# Reading a nanobody interface with a Bacillus transposase

The target is a transposase from Bacillus.

Target sequence: MKNHIKVNGKLLQTNKKWSHLRKKQKDHISNWLRREYIQFVRTHHRKPRKYEHDEIIHEVMNQIQEREIWIPYGEVKKYYVSKIGKWFRKIEGEWERQIDNNERLKALKEK

Starting nanobody, our first parent: EVQLLESGGGEVQPGGSLRLSCAASGFTISDEFMSWYRQAPGKQREWVSTILWSGRTKYAESVKGRFTISRDNAKNTLYLQMSSLRAEDTAVYYCATISVIGGAISPDDRDYWGQGTLVTVKP

Predicted starting complex, target first:
């Protein structure tokens, strides 16, 4: 069968794309990646470096495998890279609002 | 090893201008929220300005419109352009990384500080 390989008795499509996943599968993977990314940023107080991006994705690949979802690593990485800009901007926005709130409270205390 | 080295302080007349620099090493400044703080004699250290990851800037009300924070990512250097200086701006100025977890702009075990540069605005 063309464009397939056999792994652990299952026939897996070698050219599987992100767009071929079911909506529920995409939503699960997106949520896992987002959670791991946000957790990293909140723990380290900075953006991930190059190798840390791969560590985040590998952690999510474990969850993907546990759910028996087949998708090549490169497809997950392409999706991740397309989304991290939006995720870090959301965290930045949260922290920017907290800075503004602290300045407002500080100004009130000085009066 | 993380280091922050401020420079550019000095004496200036009221209404004058100065540009402070903060050379960073051991980390990439665009990966951090970078801030300027100042401490006048007999006073507590106060926040002056912060530049966010995106390049958006925040200022204390007392300096808004007079000071401009910026960075040069290629030189890994933070700047504070000060203009329309007043006697009350006299202080030691510090650059710092900032941990904004929970929204606090306050010292954290993970924050790094420079040694400071003195700005004196003559009466």
């Amino acid at each position: 069968m063309k464009n397939h390989i056999k792994v652990n008795g299952k026939l897996l499509q070698t050219n599987k794309k992100w767009s071929h996943l079911r909506k529920k599968q995409k939503d699960h993977i997106s949520n896992w990646l987002r959670r791991e990314y946000i957790q990293f940023v909140r723990t380290h107080h900075r953006k991930p470096r190059k190798y840390e991006h791969d560590e985040i994705i590998h952690e999510v690949m474990n969850q993907i495998q546990e759910r028996e979802i087949w998708i090549p690593y490169g497809e997950v990485k392409k999706y991740y890279v397309s989304k991290i800009g939006k995720w870090f901007r959301k965290i930045e926005g949260e922290w920017e609002r907290q800075i503004d709130n602290n300045e407002r409270l500080k100004a009130l205390k000085e009066k | 090893e993380v280091q922050l080295l401020e420079s550019g302080g000095g004496e200036v007349q009221p209404g004058g201008s100065l540009r402070l620099s903060c050379a960073a090493s051991g980390f990439t400044i665009s990966d951090e929220f970078m801030s300027w703080y100042r401490q006048a004699p007999g006073k507590q250290r106060e926040w002056v300005s912060t530049i966010l990851w995106s390049g958006r800037t925040k200022y204390a009300e007392s300096v808004k419109g007079r000071f401009t924070i910026s960075r040069d990512n290629a030189k890994n250097t933070l700047y504070l352009q000060m203009s329309s200086l007043r006697a009350e701006d006299t202080a030691v100025y510090y650059c710092a990384t900032i941990s904004v977890i929970g929204g606090a702009i306050s010292p954290d075990d993970r924050d790094y500080w420079g040694q400071g540069t003195l700005v004196t605005v003559k009466p």

All structures and binding changes here are computed predictions, unconfirmed by measurement.

## CDR2 and CDR3 along the target's helices

L52->G: keep or toss, binding-wise?

Result: Toss; predicted binding worsens sharply. In the parent, L52 of CDR2 rests against target E92 and E96, and the variant cannot be placed reliably. Glycine has no side chain, so it probably gives up useful packing against the glutamates' carbon stems and may loosen the loop.

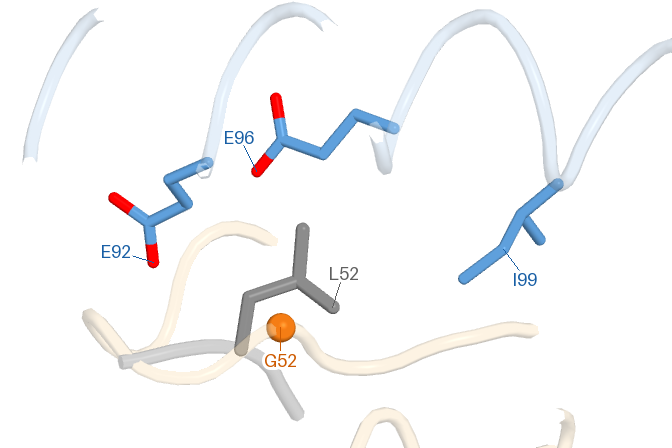
L52->G near target E92, E96 and I99, with the old side chain gray, the new residue orange and target residues blue. Only one of the repeated predictions is pictured each time, with dashes for its possible hydrogen bonds; the description keeps to bonds found in a majority of the models.

Does R56->S + G103->L do anything to binding at all?

Result: Yes, it is predicted to weaken it. The parent's R56 in CDR2 forms salt bridges with target E92 and E96, while G103 in CDR3 makes a backbone hydrogen bond to target Q98. Lost charge or added bulk could be responsible, but the variant's pose is too uncertain to say.

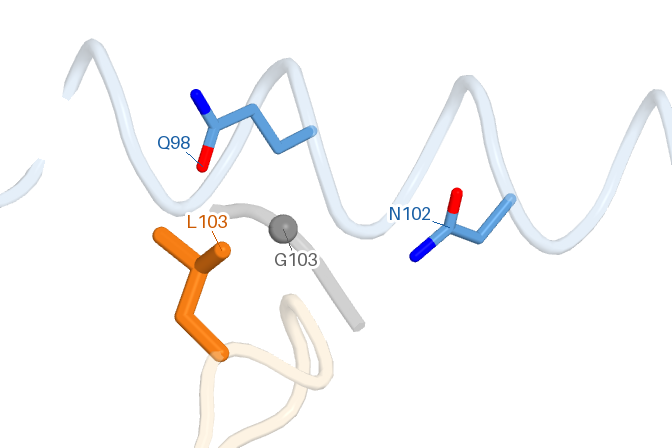
G103->L near target Q98 and N102, with the variant laid onto the parent's pose.

If we introduce R56->S + S99->Y, should we expect the binder to improve?

Result: No, expect a decline. The arginine's charge goes again, and a large ring replaces CDR3's S99, which touches and hydrogen-bonds to target H45. No dependable pose emerges. Tyrosine may crowd the histidine, though neither swap is tested alone.

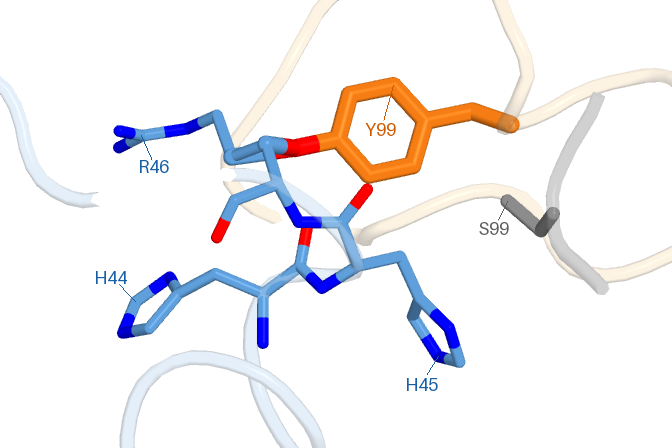
S99->Y beside target H44, H45 and R46.

## CDR1 and CDR3 around target H45, R46 and W95

E32->Y + I101->F: keep or toss?

Result: Keep; predicted binding improves, and this becomes the parent. In CDR1, E32 only grazes target H45 and R46, whereas Y32 settles against R46. In CDR3, I101 contacts target H45 and W95, and F101 retains W95. Aromatic rings offer broad faces to both arginine and tryptophan, so either swap could be helping.

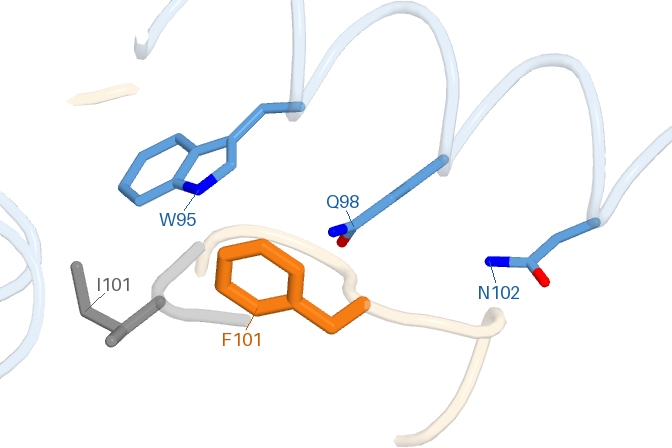
I101->F near target W95, Q98 and N102, with the old binder laid onto the new pose.

Does Y32->F do anything to binding?

Result: Yes, it greatly strengthens predicted binding, and it is carried forward. Y32 touches target R46, while F32 reaches H45 as well. Elsewhere, binder K58 gains contact with target W95, and binder V100 with target V41 and I91. Only a hydroxyl is removed, which suggests that in this parent the less polar ring lets the interface seat more closely.

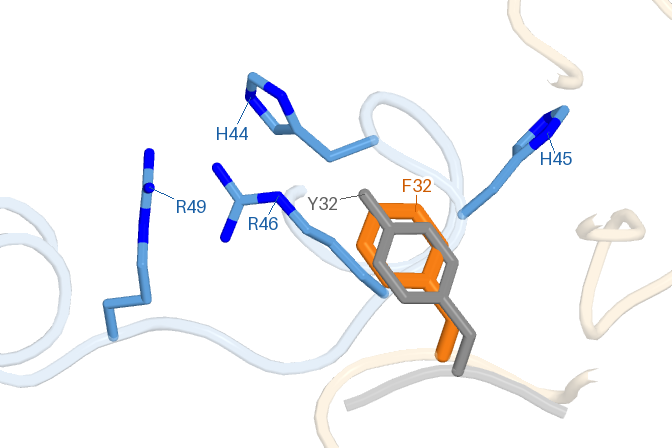
Y32->F among target H44, H45, R46 and R49.

If we introduce S99->Q + D111->S, should we expect an improvement?

Result: No, expect a steep decline. Both swaps lie in CDR3. Q99 still touches target H45, but S111 loses the aspartate's hydrogen bond to it, and the contacts just gained by binder K58 and V100 disappear. A longer side chain at 99, a missing acceptor at 111, or both may disturb the loop's seating.

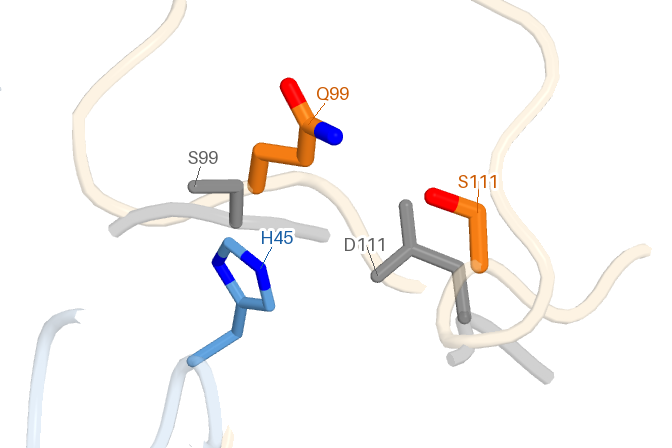
S99->Q + D111->S around target H45.

F32->Y + A104->G: keep or toss, binding-wise?

Result: Toss; modelled binding is far worse. Y32 holds target R46 but loses H45, and G104 in CDR3 gives up alanine's contacts with target W95 and I99. Binder T50, L52 and K58 also leave that tryptophan, while binder W53 and V100 move onto it. Undoing the helpful swap at 32 plausibly contributes, and the lost methyl group may too.

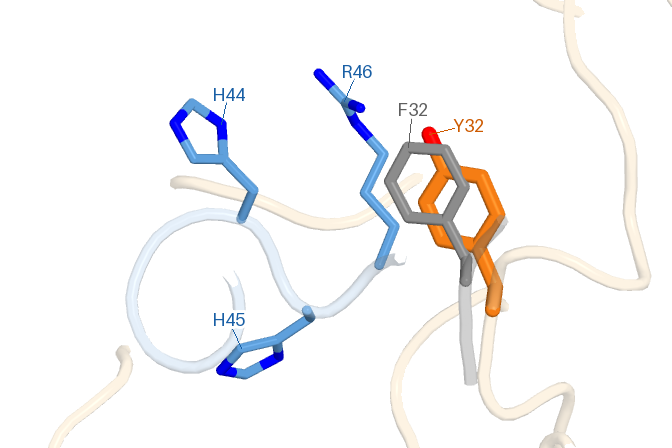
F32->Y beside target H44, H45 and R46.

Does I105->G do anything to binding at all?

Result: Yes, it weakens predicted binding greatly. Neither residue at this CDR3 position holds a steady contact with the target, so direct contacts do not explain it. Binder V100 loses target I91, and binder R110 loses its hydrogen bond to the backbone of target T43, hinting at a change in loop shape.

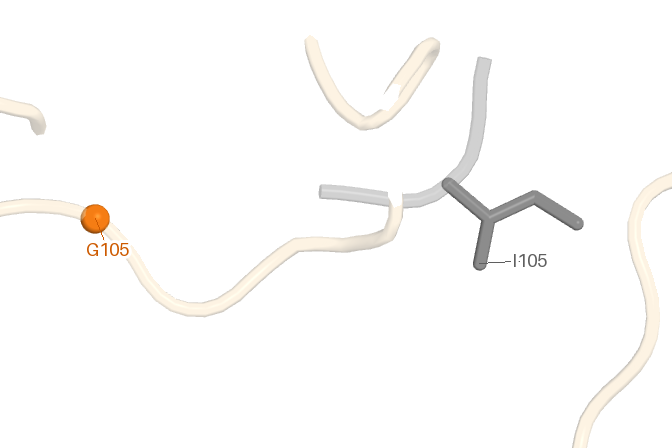
I105->G, with the old binder laid onto the new pose and no target residue near enough to draw.

## CDR2 and CDR1 near target E92 and K47

If we introduce W53->Y, should we expect the binder to improve?

Result: No, expect a large decline. W53 in CDR2 lies against target V41, R46, K47, F88, I91 and E92, with a backbone hydrogen bond to E92. The tyrosine variant has no trustworthy pose. Its smaller ring probably cannot span this partly hydrophobic patch as the indole does.

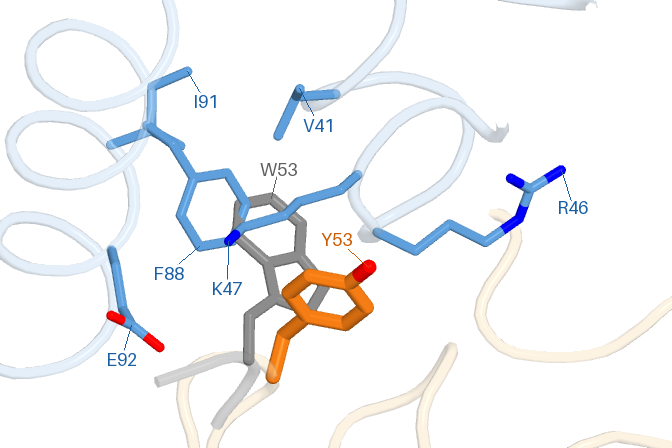
W53->Y among target V41, R46, K47, F88, I91 and E92.

S30->E + L52->H: keep or toss?

Result: Toss; computed binding falls steeply. S30 in CDR1 only brushes target K47, while L52 now contacts target E92, W95 and E96. The variant's placement is unresolved. A flat, polar histidine may fit poorly in leucine's place, but its effect cannot be separated from the new glutamate's.

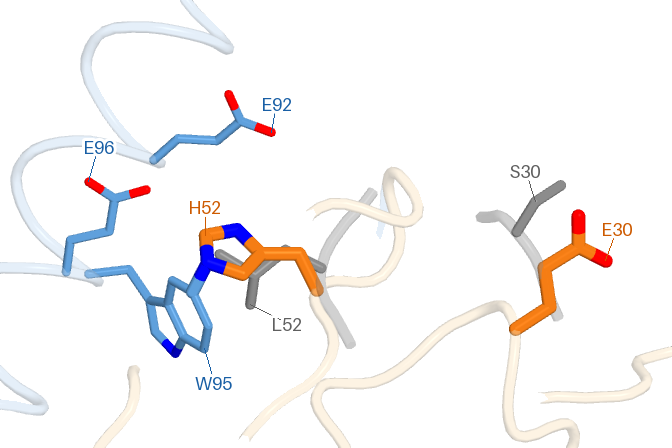
S30->E + L52->H, shown with target E92, W95 and E96.

## The far side of CDR3

Does I105->G + R110->V do anything to binding?

Result: Yes, it is predicted to strengthen it, and both swaps enter the parent. V110 gives up arginine's hydrogen bonds to target T43 and H45, and G105 merely skims target W95 and I99. Elsewhere, binder D31 gains salt bridges to target K47 and R49, and binder A104 gains packing against target Q98.

I105->G alone does badly in the same parent, so R110->V makes the difference when glycine is present, perhaps by letting the loop resettle. Its effect without the glycine is untested.

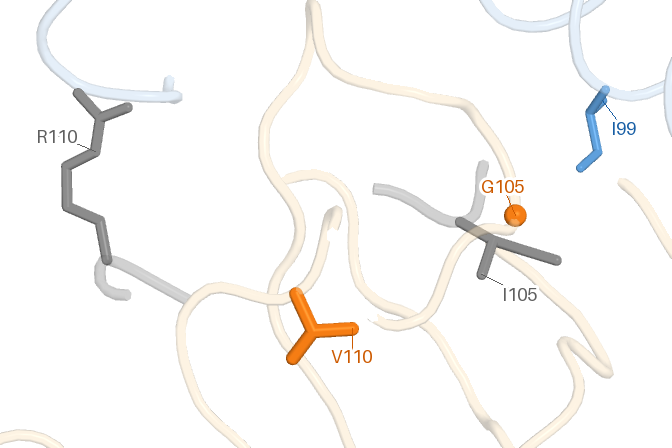
I105->G + R110->V near target I99, with the old binder laid onto the new pose.

## The loops around target E92, W95 and Q98

If we introduce L52->G + D111->L, should we expect an improvement?

Result: No, expect a decline. G52 keeps only a faint touch on target E92, losing W95 and E96. L111 still meets target H45, but its side chain cannot hydrogen-bond as aspartate does. The salt bridge from binder D31 to target K47 also goes. Either swap could account for the drop.

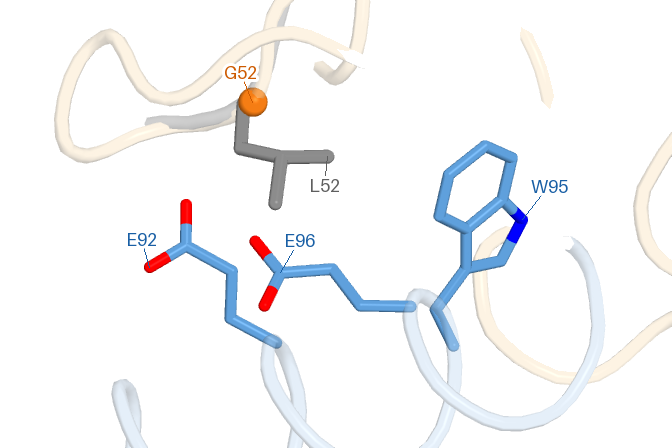
L52->G beside target E92, W95 and E96.

W53->E + A104->N: keep or toss, binding-wise?

Result: Toss; predicted binding worsens. E53 gains a salt bridge to target K47, but loses V41, R46 and I91 and brings negative charge close to target E92. N104 keeps a backbone hydrogen bond to target N102 while losing W95, Q98 and I99. The new charge pairing apparently cannot repay so much lost packing.

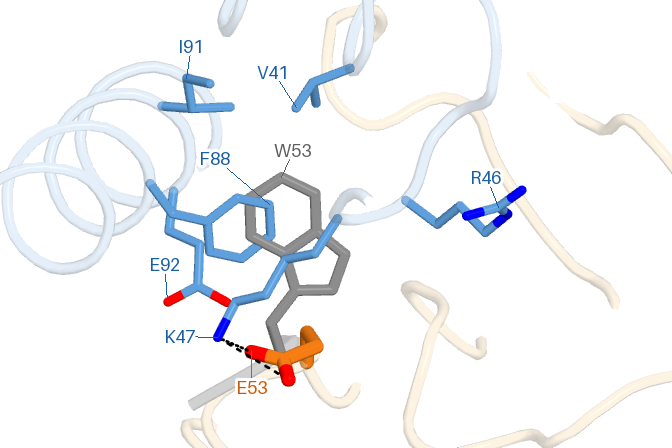
W53->E among target V41, R46, K47, F88, I91 and E92.

## CDR1 at the target's basic loop, with CDR2 and CDR3

Does D31->Y + R56->T do anything to binding at all?

Result: Not really; it is predicted to be neutral, and the parent stays. Y31 trades salt bridges for packing along target K47, P48 and R49, preserving the backbone hydrogen bond to K47. T56 loses the salt bridge to target E96. Either these charges are dispensable, or the new packing offsets their loss.

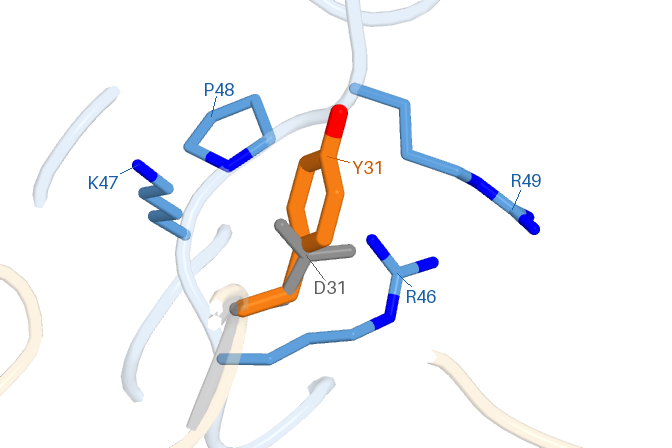
D31->Y along target R46, K47, P48 and R49.

If we introduce F32->Y + A104->P, should we expect the binder to improve?

Result: No, expect no meaningful change, so neither swap is kept. P104 preserves alanine's packing against target W95, Q98 and I99, which glycine and asparagine do not. Either ring at 32 rests on target R46. In this parent F32 already lacks the contact with target H45, which may be why tyrosine is tolerated here.

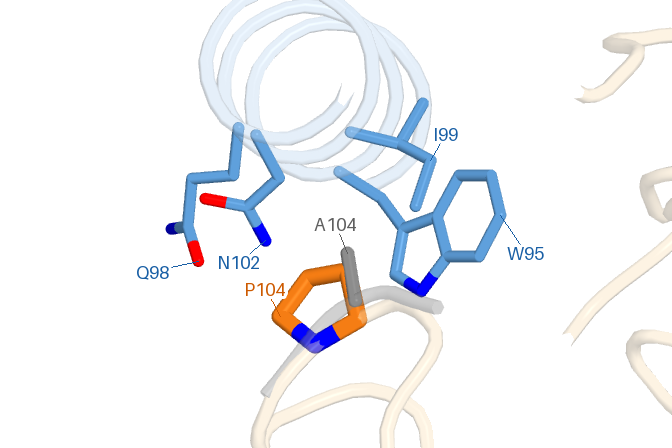
A104->P beside target W95, Q98, I99 and N102.

## The surface facing target W95 and E96

I98->V: keep or toss?

Result: Either; predicted binding is essentially unaffected, and the parent stands. I98 in CDR3 leans on target W95, whereas the shorter valine only grazes W95 and H45. Close contact from this position seems to contribute little.

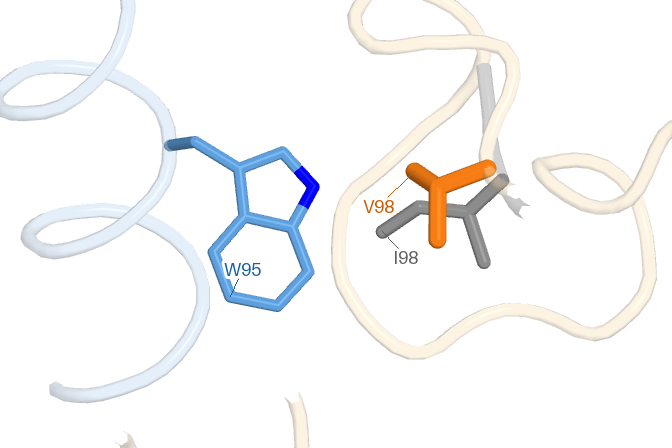
I98->V next to target W95.

Does R56->S + I98->T do anything to binding?

Result: Not really; the prediction is neutral and the parent is unchanged. S56 replaces the salt bridge to target E96 with a hydrogen bond, and T98, like valine, makes only glancing contact with target H45 and W95. Both positions appear to accept a small polar side chain in this parent.

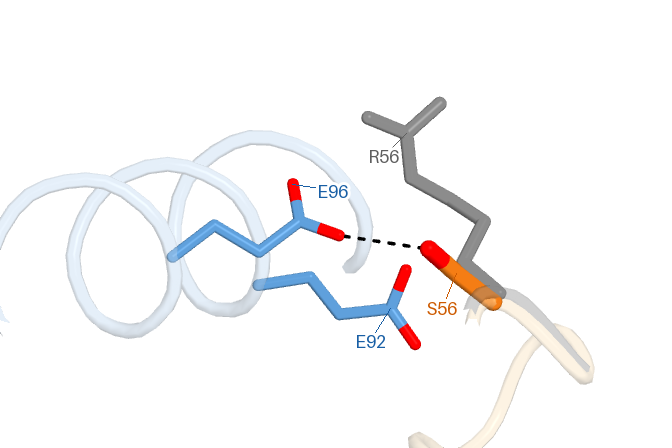
R56->S near target E92 and E96.

If we introduce F32->V + L52->D, should we expect an improvement?

Result: No, expect a severe decline. The variant cannot be positioned with confidence, so we reason from the parent. Valine removes the ring lying on target R46, and aspartate replaces leucine's packing with a negative charge beside target E92 and E96. Lost surface and repulsion are both plausible causes.

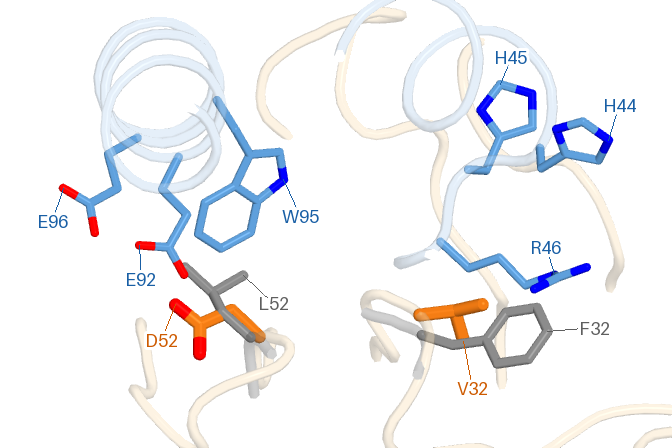
F32->V + L52->D with target H44, H45, R46, E92, W95 and E96.

T50->D + I98->Y: keep or toss, binding-wise?

Result: Toss; expected binding is much worse. The parent's T50 in CDR2 and I98 in CDR3 both touch target W95, and no reliable pose remains after the swaps. Burying a charge at 50 could be costly, as could forcing a large ring into position 98.

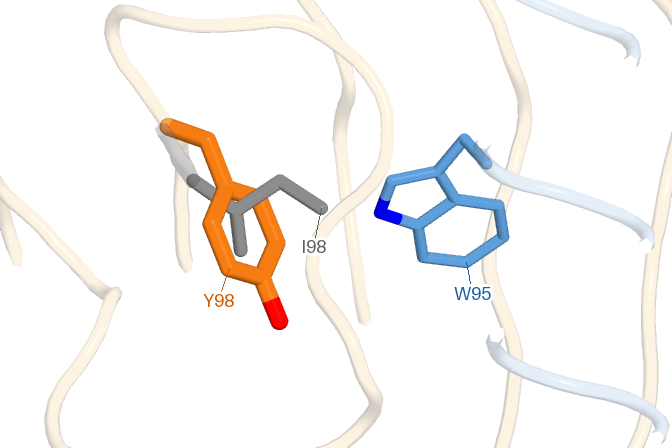
I98->Y beside target W95, with the variant laid onto the parent's pose.

## The whole interface

The best design carries E32->F + I101->F + I105->G + R110->V. It is predicted to bind far better than the start, with a confidently modelled interface.

Final sequence: EVQLLESGGGEVQPGGSLRLSCAASGFTISDFFMSWYRQAPGKQREWVSTILWSGRTKYAESVKGRFTISRDNAKNTLYLQMSSLRAEDTAVYYCATISVFGGAGSPDDVDYWGQGTLVTVKP

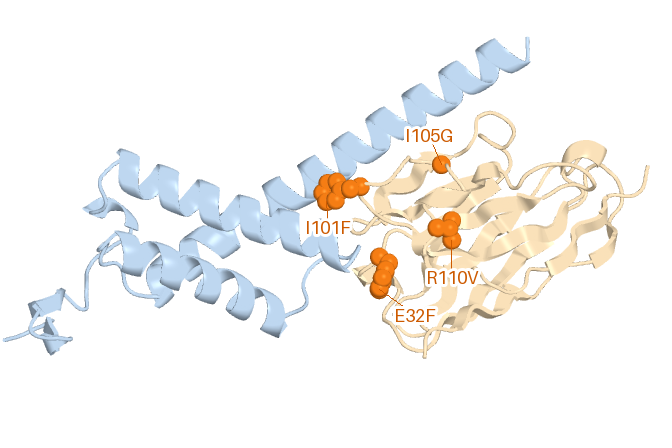
The final complex, with the target pale blue, the binder pale orange and side chains that differ from the start as orange spheres.

So what does this target want? The predictions favor broad nonpolar contact: binder W53 across target V41, F88 and I91, binder L52 against target E92, W95 and E96, and an aromatic at 32, preferably phenylalanine, on target R46. Alanine or proline at 104 suits target W95, Q98 and I99. Binder F101 ends up against target I38, V41, R42 and I91, though its own contribution is never isolated.

Around target H45, the favored designs retain a small serine at 99 and a hydrogen-bonding aspartate at 111. Binder positions 31 and 56 are more forgiving in the final design, and 98 accepts smaller side chains. Glycine at 105 is favored only alongside valine at 110.

The predictions argue most directly against shrinking binder L52 or W53. Paired swaps add more tentative warnings: avoid acidic residues at 50, 52 and 53, bulky ones at 98, 99 and 103, and glycine or asparagine at 104.